# Mutating an antibody Fv against a DUF86 protein

The starting design is an antibody Fv that sits on a largely helical surface of its target, a DUF86 domain-containing protein from Actinomycetota. All structures and binding effects here are computed, not measured, and may be mistaken.

Target: MTASRDDRLRRRLRDLQRFADDAAYTVELGAAAYLEDSSYGRVLRNNGRHIVVQVATVVEKLPPEFKAEYPDVDWVAIGRMRNLIAHHYDNVDDRLVFAALQRRIPALIERLFRDNGAS

Starting design: VH: QVQLVQSGAEVKKPGASVKVSCKASGYTYTRLGFNWVRQAPGQGLEWMGWISLRFGSADYAQKVQGRVTMTADTSTSTAYMDLRSLRSDDTAVYYCARASRRYYFGPLEVWGQGTTVTVSS VL: DIVMTQTPLSLSVTPGQPASISCKSSQSFKNEFGGTMLYWYLQKPGQPPQLLIYEASKRASGVPDRFSGSGSGTDFTLKISRVEAEDVGIYYCMQQDVITATFGQGTKVEIK

In silico complex, binder last:
Amino acid sequence: MTASRDDRLRRRLRDLQRFADDAAYTVELGAAAYLEDSSYGRVLRNNGRHIVVQVATVVEKLPPEFKAEYPDVDWVAIGRMRNLIAHHYDNVDDRLVFAALQRRIPALIERLFRDNGAS
Amino acid sequence: QVQLVQSGAEVKKPGASVKVSCKASGYTYTRLGFNWVRQAPGQGLEWMGWISLRFGSADYAQKVQGRVTMTADTSTSTAYMDLRSLRSDDTAVYYCARASRRYYFGPLEVWGQGTTVTVSS
Amino acid sequence: DIVMTQTPLSLSVTPGQPASISCKSSQSFKNEFGGTMLYWYLQKPGQPPQLLIYEASKRASGVPDRFSGSGSGTDFTLKISRVEAEDVGIYYCMQQDVITATFGQGTKVEIK
């Protein structure tokens, strides 16, 4: 692995951290606001979908050898989240998107950064 | 390392209110959510609600909605649960609990010591 | 509303013997986005609850490997391969929806 490849990996991991911070922010505003039938709720739900898509996109770009170090992470499920949003936009269950912000994304970041800390 | 320290026991009469506090120690993060769970004597655990420390946004269990208000003070890392119009069946130990230290997700990993609230007479 | 049903409600076990606790949910938990939101807690006498298992099958930090969780959909099981004296207490399953959590009724485990 070259120094340039190491730099790209570090950049990807920082991006995931930033998206996980955005997910936490969204969850902390509350599920009631997120699911509300209003303009505010729609803005939050669009934001939540965007976060999930961005996380899945970065995960897709992670090196296979890096993912192999974390066989307990369900990489396939993370990848499927983007496809479900992109291909079924009118039928996306936003309660499930909120669940990803609430659990899957934080769980991923906690798993990856538990071993990799600030490196 | 992380501790949740709750306020002391309370004895109340029916119709009164009680406010229980839960202070996080060993933390510097403002993004923590607090869950409240109660347990009546000889009974199981009952989830009551969740409060964002950062924004004060709360989600309540349907059974207690209308009687409970959860608040938070970010400057002291303290969450509060205020239960109004107390009834004898509100007699319980009230716990605060939280998930992972950096991000919210479902497992309640850290629990306070509990606060006994007795509603009688 | 989700209902979580535990069986048995009480279990008396000879030390060193296995124990098995069932938890059934009134709704299926198939979720590509969130994973399995099923947890197990132990409440020892006089103590707050403590997390044993998260995501149906993953042990929390410091939990002995004699504890294992399994299941999917609506049916979940906690197993203790060899019950020890310190395992006495009440075991709860919990399911978390998007904004709510629901506990099972609890299973009291005692030593014969």
């Amino acid at each position: 692995m070259t120094a340039s490849r190491d730099d790209r990996l570090r950049r990807r991991l920082r991006d995931l951290q930033r998206f996980a911070d955005d997910a936490a922010y969204t969850v902390e505003l509350g599920a009631a606001a997120y699911l509300e039938d209003s303009s505010y709720g729609r803005v939050l739900r669009n934001n939540g979908r965007h976060i999930v898509v961005q996380v899945a996109t970065v995960v897709e770009k992670l090196p296979p050898e890096f993912k192999a170090e974390y066989p307990d992470v369900d990489w396939v499920a993370i990848g499927r989240m983007r496809n479900l949003i992109a291909h079924h936009y009118d039928n996306v269950d936003d309660r499930l998107v909120f669940a990803a912000l609430q659990r899957r994304i934080p769980a991923l970041i906690e798993r990856l950064f538990r071993d990799n800390g600030a490196s | 390392q992380v501790q949740l320290v709750q306020s002391g026991a309370e004895v109340k009469k029916p119709g009164a209110s009680v406010k229980v506090s839960c202070k996080a120690s060993g933390y510097t993060y403002t993004r923590l959510g607090f869950n409240w769970v109660r347990q009546a004597p000889g009974q199981g655990l009952e989830w009551m609600g969740w409060i964002s420390l950062r924004f004060g946004s709360a989600d309540y269990a349907q059974k207690v909605q209308g009687r409970v208000t959860m608040t938070a003070d970010t400057s002291t890392s303290t969450a509060y649960m205020d239960l109004r119009s107390l009834r004898s069946d509100d007699t319980a130990v009230y716990y605060c609990a939280r998930a992972s230290r950096r991000y919210y997700f479902g497992p309640l990993e850290v629990w306070g010591q509990g606060t006994t609230v007795t509603v009688s007479s | 509303d989700i209902v979580m049903t535990q069986t048995p409600l009480s279990l008396s076990v000879t030390p060193g013997q296995p124990a098995s606790i069932s938890c059934k949910s009134s709704q299926s938990f198939k979720n590509e986005f969130g994973g399995t939101m099923l947890y197990w807690y132990l409440q020892k006498p006089g103590q707050p609850p403590q997390l044993l298992i998260y995501e149906a099958s993953k042990r929390a930090s410091g939990v002995p490997d004699r504890f294992s969780g399994s299941g999917s959909g609506t049916d979940f099981t906690l197993k203790i391969s060899r019950v020890e004296a310190e395992d006495v207490g009440i075991y709860y399953c919990m399911q978390q929806d998007v904004i709510t959590a629901t506990f099972g009724q609890g299973t009291k485990v005692e030593i014969k």

Numbering is sequential along each chain. Heavy-chain CDR-H2 lies along target Tyr25 to Ala31, CDR-H3 reaches toward target Pro106, and light-chain CDR-L1 rests near target Leu84 and Arg104. This design is the first running best, and mutations carry forward only when a variant improves predicted binding.

## Heavy-chain p.Arg54Tyr + light-chain p.Ile99Thr

Problem: Say we engineer this pair into the binder. Gain, loss, or no real change?

Solution: A large predicted loss. Heavy-chain Arg54 in CDR-H2 rests against target Tyr25, while light-chain Ile99 in CDR-L3 grazes target Ala31. The variant cannot be placed reliably, and the two effects cannot be separated.

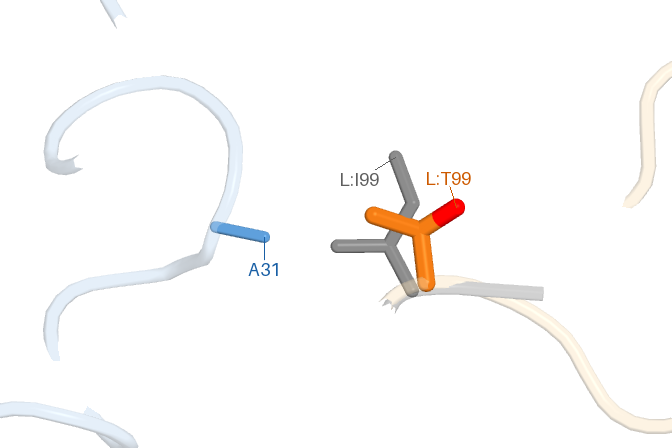
Light-chain p.Ile99Thr near target Ala31, with the old side chain gray, the new one orange and the target blue. Here and below, any dashes link polar atoms that lie close in one sampled model; the description keeps to bonds found in a majority of the models.

## Heavy-chain p.Tyr103Ser + light-chain p.Gly34Trp

Problem: Would this variant lose grip on the target?

Solution: Yes, its predicted grip loosens. Heavy-chain Tyr103 in CDR-H3 contacts target Ala20, Pro106 and Ile109 and hydrogen-bonds to Asp21. Light-chain Gly34 in CDR-L1 skims target Ala99, Ala100, Arg103 and Arg104. The new contacts are uncertain, so either the lost ring or the added bulk could be responsible.

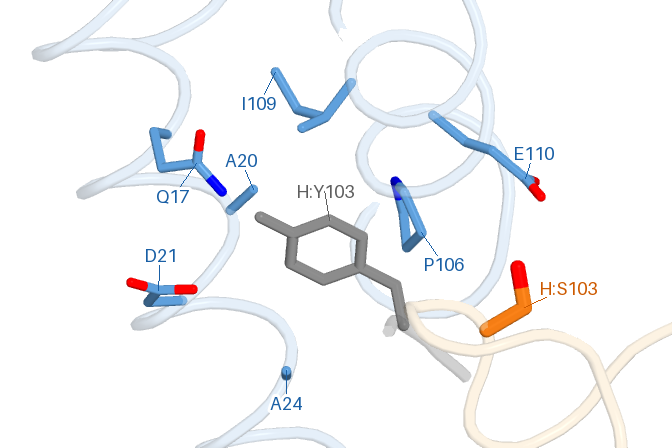
Heavy-chain p.Tyr103Ser, overlaid on the earlier pose, near target Ala20, Asp21, Pro106 and Ile109.

## Heavy-chain p.Phe55Leu + p.Tyr103Thr

Problem: Relative to the running best, is this variant tighter or looser?

Solution: Neither; computed affinity is similar. Heavy-chain Leu55 preserves phenylalanine's packing against target Tyr25, Glu28 and Leu29, whereas Thr103 keeps only target Pro106. Heavy-chain Ser52 gains a hydrogen bond to target Glu28, and heavy-chain Asp59 meets target Gly30, perhaps compensating, although heavy-chain Ser57 loses its bond to target Leu29.

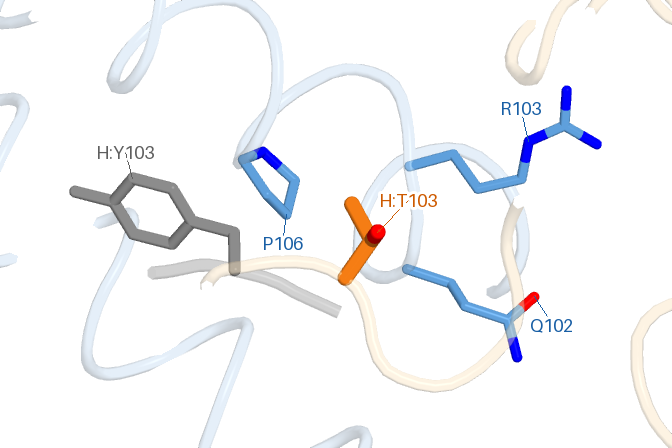
Heavy-chain p.Tyr103Thr near target Gln102, Arg103 and Pro106, with the old binder overlaid on the new pose.

## Heavy-chain p.Asp59Phe

Problem: Rank this variant against the running best: which binds more strongly?

Solution: The running best, by a wide predicted margin. Heavy-chain Asp59 in CDR-H2 hydrogen-bonds to the backbone of target Ala31. Phenylalanine's side chain is larger and cannot make that bond, which may explain why no convincing binding arrangement emerges.

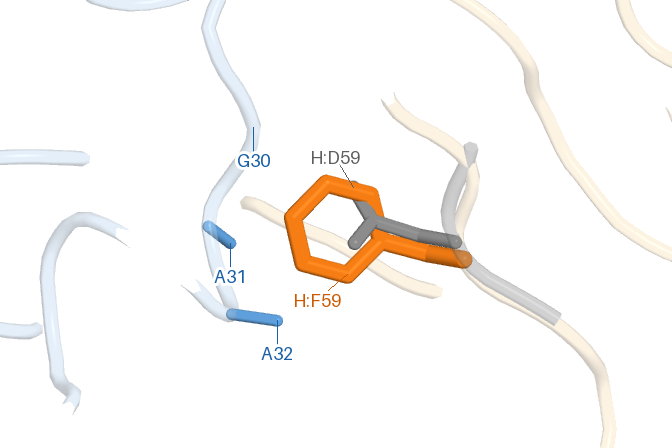
Heavy-chain p.Asp59Phe, overlaid on the earlier pose, beside target Gly30, Ala31 and Ala32.

## Heavy-chain p.Arg31Asn

Problem: Say we remove this CDR-H1 charge. Gain, loss, or no real change?

Solution: No real change is predicted. Arginine forms a salt bridge with target Asp21 and leans on Glu28; asparagine merely brushes target Ala24 and Glu28. Heavy-chain Tyr104 picks up target Ala107, and the bridge seems dispensable.

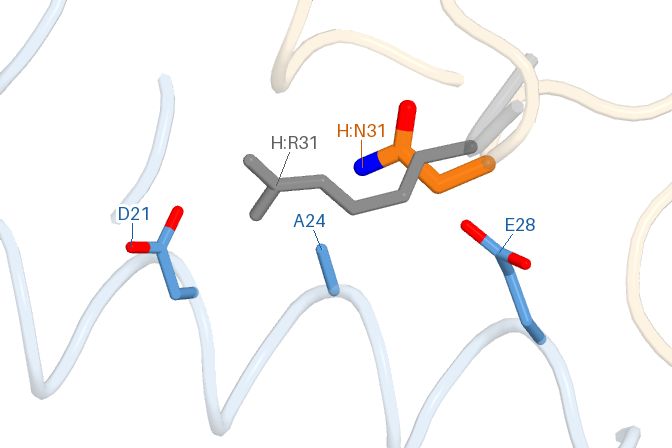
Heavy-chain p.Arg31Asn with target Asp21, Ala24 and Glu28.

## Heavy-chain p.Arg54Ile + p.Asp59Asn

Problem: Would these CDR-H2 mutations cost the binder grip?

Solution: Yes, its modelled grip weakens. The original residues pack against target Tyr25 and bond to the Ala31 backbone, respectively. Both replacements are uncharged, but without a dependable structure the contacts cannot tell us which matters.

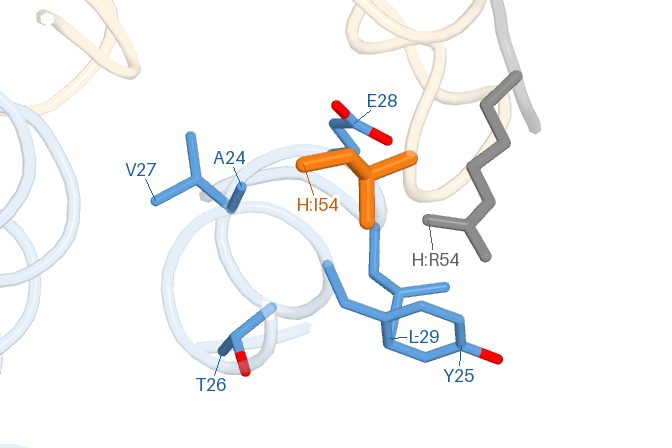
Heavy-chain p.Arg54Ile, overlaid on the earlier pose, near target Tyr25 and Glu28.

## Heavy-chain p.Phe105Leu

Problem: Is this CDR-H3 variant tighter or looser than the running best?

Solution: Neither; expected affinity is about equal. Leucine rests against target Gln102 as phenylalanine does, suggesting that the ring is optional. Light-chain Glu32 gains contact with target Ala77, while light-chain Asp97 loses its salt bridge to target Arg95.

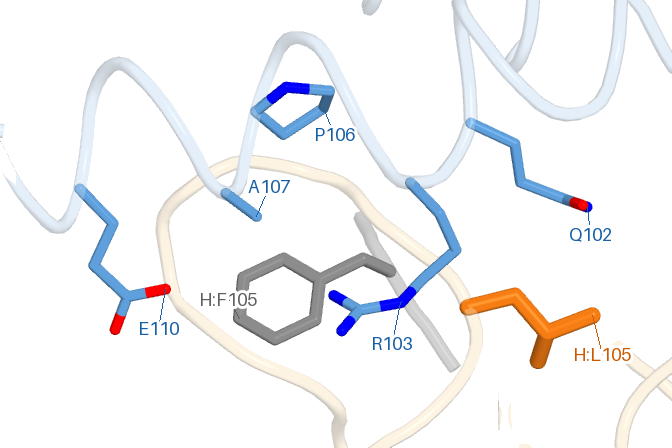
Heavy-chain p.Phe105Leu near target Gln102, Arg103 and Pro106.

## Heavy-chain p.Ser52Asn + p.Arg54Leu

Problem: Which binds more strongly, this variant or the running best?

Solution: The running best is predicted to be far stronger. Heavy-chain Ser52 nestles against target Glu28 and hydrogen-bonds to its backbone. Asparagine may be too long for that spot, but arginine's contact with target Tyr25 is also at stake, and the variant's placement is unresolved.

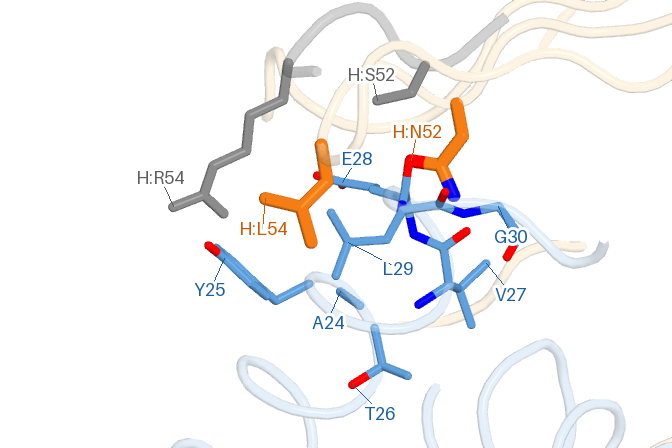
Heavy-chain p.Ser52Asn + p.Arg54Leu, overlaid on the earlier pose, along target Ala24 to Gly30.

## Light-chain p.Phe33Arg

Problem: Say we put this arginine into CDR-L1. Gain, loss, or no real change?

Solution: A large computed loss. Phenylalanine occupies a hydrophobic patch of target Met81, Leu84, Ile85, Leu96, Val97 and Ala100. Burying a charge there is probably costly, and the variant finds no credible fit.

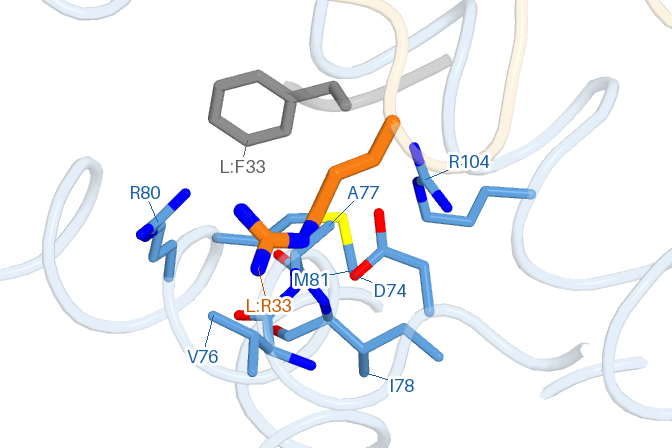
Light-chain p.Phe33Arg, overlaid on the earlier pose, near target Ala77, Arg80, Met81 and Arg104.

## Light-chain p.Val98Tyr

Problem: If this CDR-L3 variant were made, would it lose grip?

Solution: No, its predicted grip stays about the same. Valine contacts target Arg95 and Phe98; tyrosine contacts Arg95, Leu96 and Ala99. The bridge from light-chain Asp97 to target Arg95 disappears. The ring apparently fits, but only trades contacts.

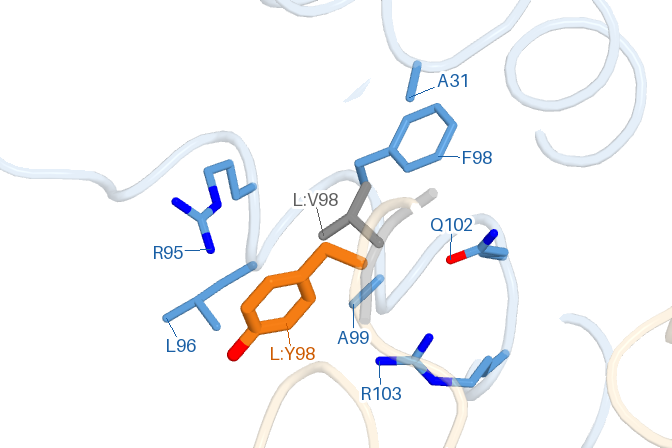
Light-chain p.Val98Tyr among target Arg95, Leu96, Phe98 and Ala99.

## Light-chain p.Gly34Asp + p.Val98Trp

Problem: Does this pair make a tighter or a looser binder?

Solution: Looser, in the prediction. The glycine lies close to target Ala99, Ala100, Arg103 and Arg104, and the valine against Arg95 and Phe98. The new contacts cannot be trusted; a partly buried aspartate or an oversized tryptophan might be the cause.

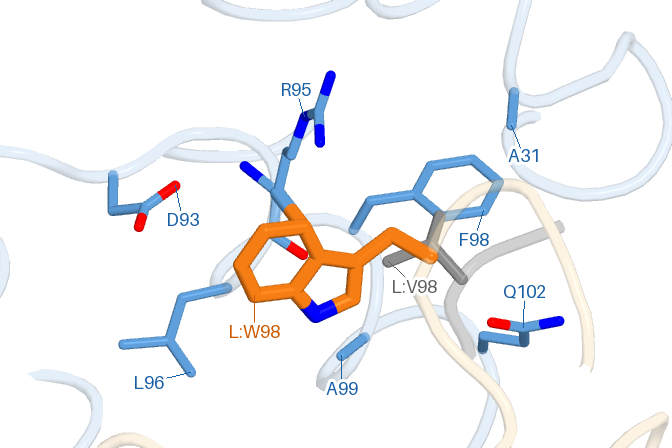
Light-chain p.Val98Trp near target Arg95, Leu96, Phe98 and Ala99.

## Heavy-chain p.Arg54Tyr + p.Asp59Asn

Problem: Rank this pair against the running best: which is stronger?

Solution: The running best, and the computed gap is large. The residues meeting target Tyr25 and Ala31 change again, leaving no reliable pose. Since the earlier isoleucine pairing shares the asparagine and loses less, tyrosine may suit heavy-chain position 54 even less than isoleucine.

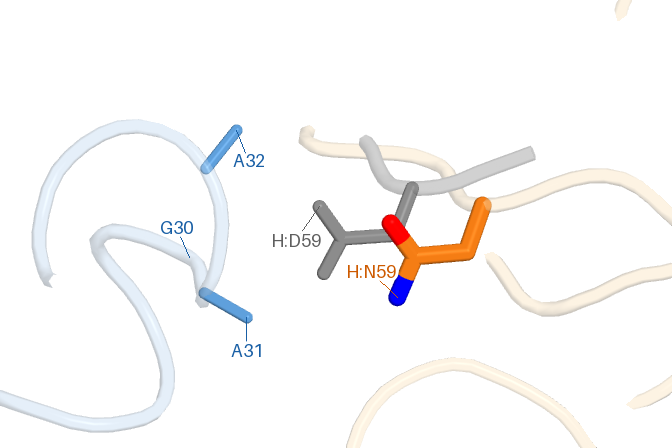
Heavy-chain p.Asp59Asn beside target Gly30, Ala31 and Ala32.

## Heavy-chain p.Ser100Leu

Problem: Say we engineer this leucine into CDR-H3. Gain, loss, or no real change?

Solution: A predicted gain, making this the running best. Neither serine nor leucine steadily touches the target. However, heavy-chain Arg101 gains a salt bridge to target Glu110, and heavy-chain Asp59 meets target Gly30. Leucine may act indirectly by shaping the loop.

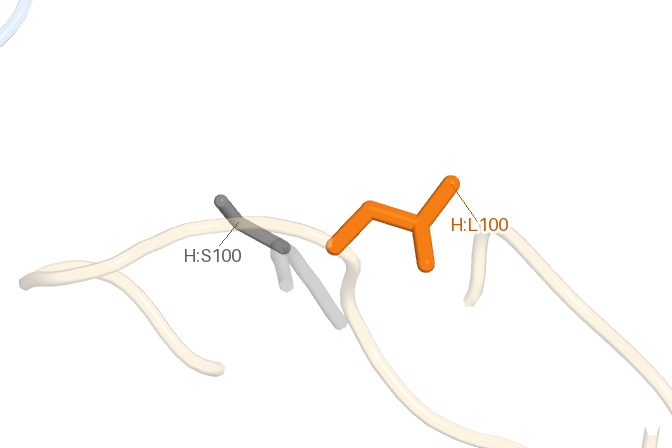
Heavy-chain p.Ser100Leu, with the old binder overlaid on the new pose and no target residue close enough to draw.

## Light-chain p.Thr100Pro

Problem: Would this CDR-L3 proline loosen the running best's grip?

Solution: Yes, the predicted grip loosens greatly. Threonine makes no lasting target contact, and the variant has no clear placement, so contacts offer no explanation. Proline restricts the backbone and lacks an amide hydrogen, which could distort the loop.

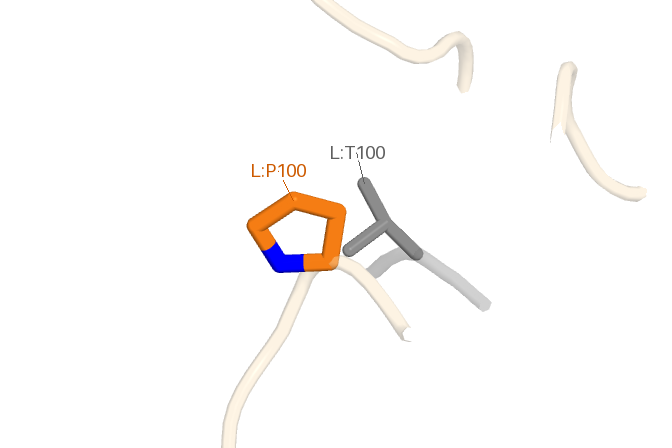
Light-chain p.Thr100Pro, with no target residue near enough to show.

## Light-chain p.Gly34Val + p.Asp97Leu

Problem: Relative to the running best, is this variant tighter or looser?

Solution: Much tighter, as modelled, and both mutations carry forward. Light-chain Val34 retains glycine's backbone hydrogen bond to target Arg104. In CDR-L3, Asp97 by now only grazes target Gln102 and Arg103, and its replacement brushes target Ala99.

Heavy-chain Arg54, Tyr103 and Tyr104 gain packing against target Glu28, Gln17 and Ala107, respectively. Heavy-chain Asp59 leaves target Gly30, and light-chain Val98 loses its packing against target Phe98 and its backbone bond to Gln102. Valine may stiffen its loop, and leucine may remove a poorly paired charge, but neither can be credited alone.

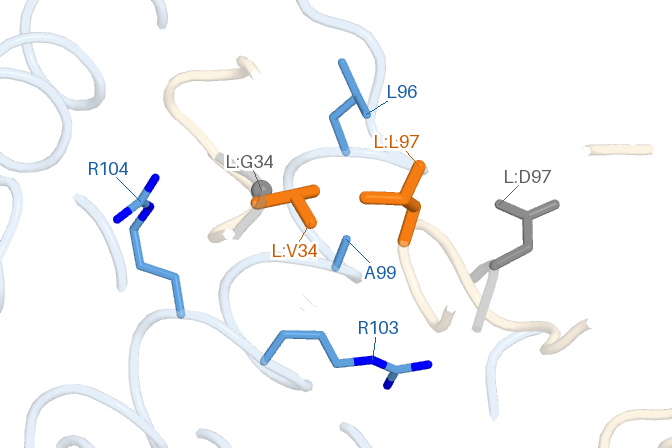
Light-chain p.Gly34Val + p.Asp97Leu with target Leu96, Ala99, Arg103 and Arg104.

## Heavy-chain p.Arg54Gly

Problem: Which binds more strongly, this glycine variant or the running best?

Solution: The running best is expected to bind far more strongly. Arginine now packs against target Tyr25 and Glu28 and forms a salt bridge with the latter; glycine scarcely reaches Glu28. Heavy-chain Tyr103 and Tyr104 lose target Gln17 and Glu110, respectively, and light-chain Val34 loses its bond to target Arg104. This single mutation suggests that arginine anchors the interface, consistent with every earlier replacement.

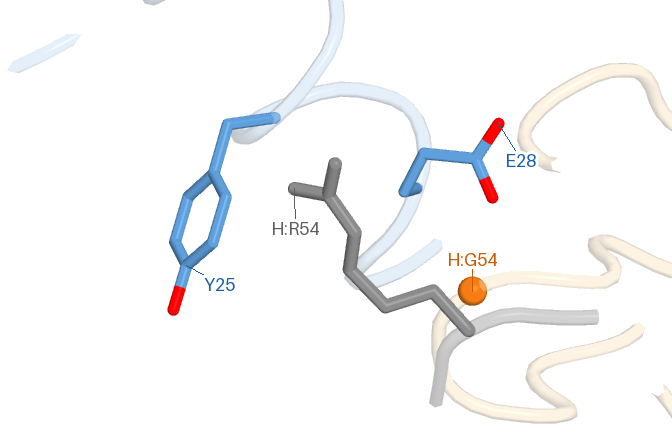
Heavy-chain p.Arg54Gly beside target Tyr25 and Glu28.

## What this target wants from a binder

The overall best carries heavy-chain p.Ser100Leu and light-chain p.Gly34Val + p.Asp97Leu. Its predicted binding is far better than the start's, with moderate confidence in the interface.

Final design: VH: QVQLVQSGAEVKKPGASVKVSCKASGYTYTRLGFNWVRQAPGQGLEWMGWISLRFGSADYAQKVQGRVTMTADTSTSTAYMDLRSLRSDDTAVYYCARALRRYYFGPLEVWGQGTTVTVSS VL: DIVMTQTPLSLSVTPGQPASISCKSSQSFKNEFVGTMLYWYLQKPGQPPQLLIYEASKRASGVPDRFSGSGSGTDFTLKISRVEAEDVGIYYCMQQLVITATFGQGTKVEIK

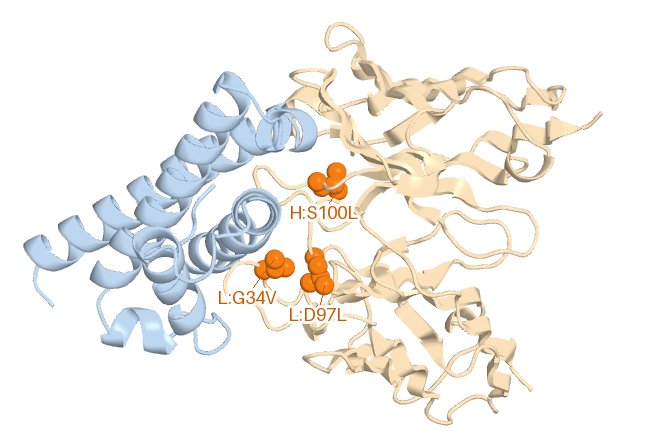
The final complex, with the target pale blue, the binder pale orange and the changed side chains as orange spheres.

On the heavy chain, the predictions favor a long, positive Arg54 against target Tyr25 and Glu28, and a compact hydrogen-bond acceptor, Asp59, at target Ala31. A small, polar Ser52 also looks useful, though it is never tested alone. Leu100 seems to help indirectly, perhaps by positioning Arg101 toward target Glu110. Heavy-chain positions 31, 55, 103 and 105 tolerate some smaller residues.

On the light chain, they favor hydrophobic Phe33 in the patch around target Leu84, and the aliphatic pair Val34 and Leu97. Position 98 accepts valine or tyrosine against target Arg95.

They disfavor replacing heavy-chain Arg54, a bulky ring at heavy-chain 59, a positive charge at light-chain 33 and proline at light-chain 100. Tryptophan and aspartate at light-chain 34 are also suspect, although that evidence comes only from paired mutations.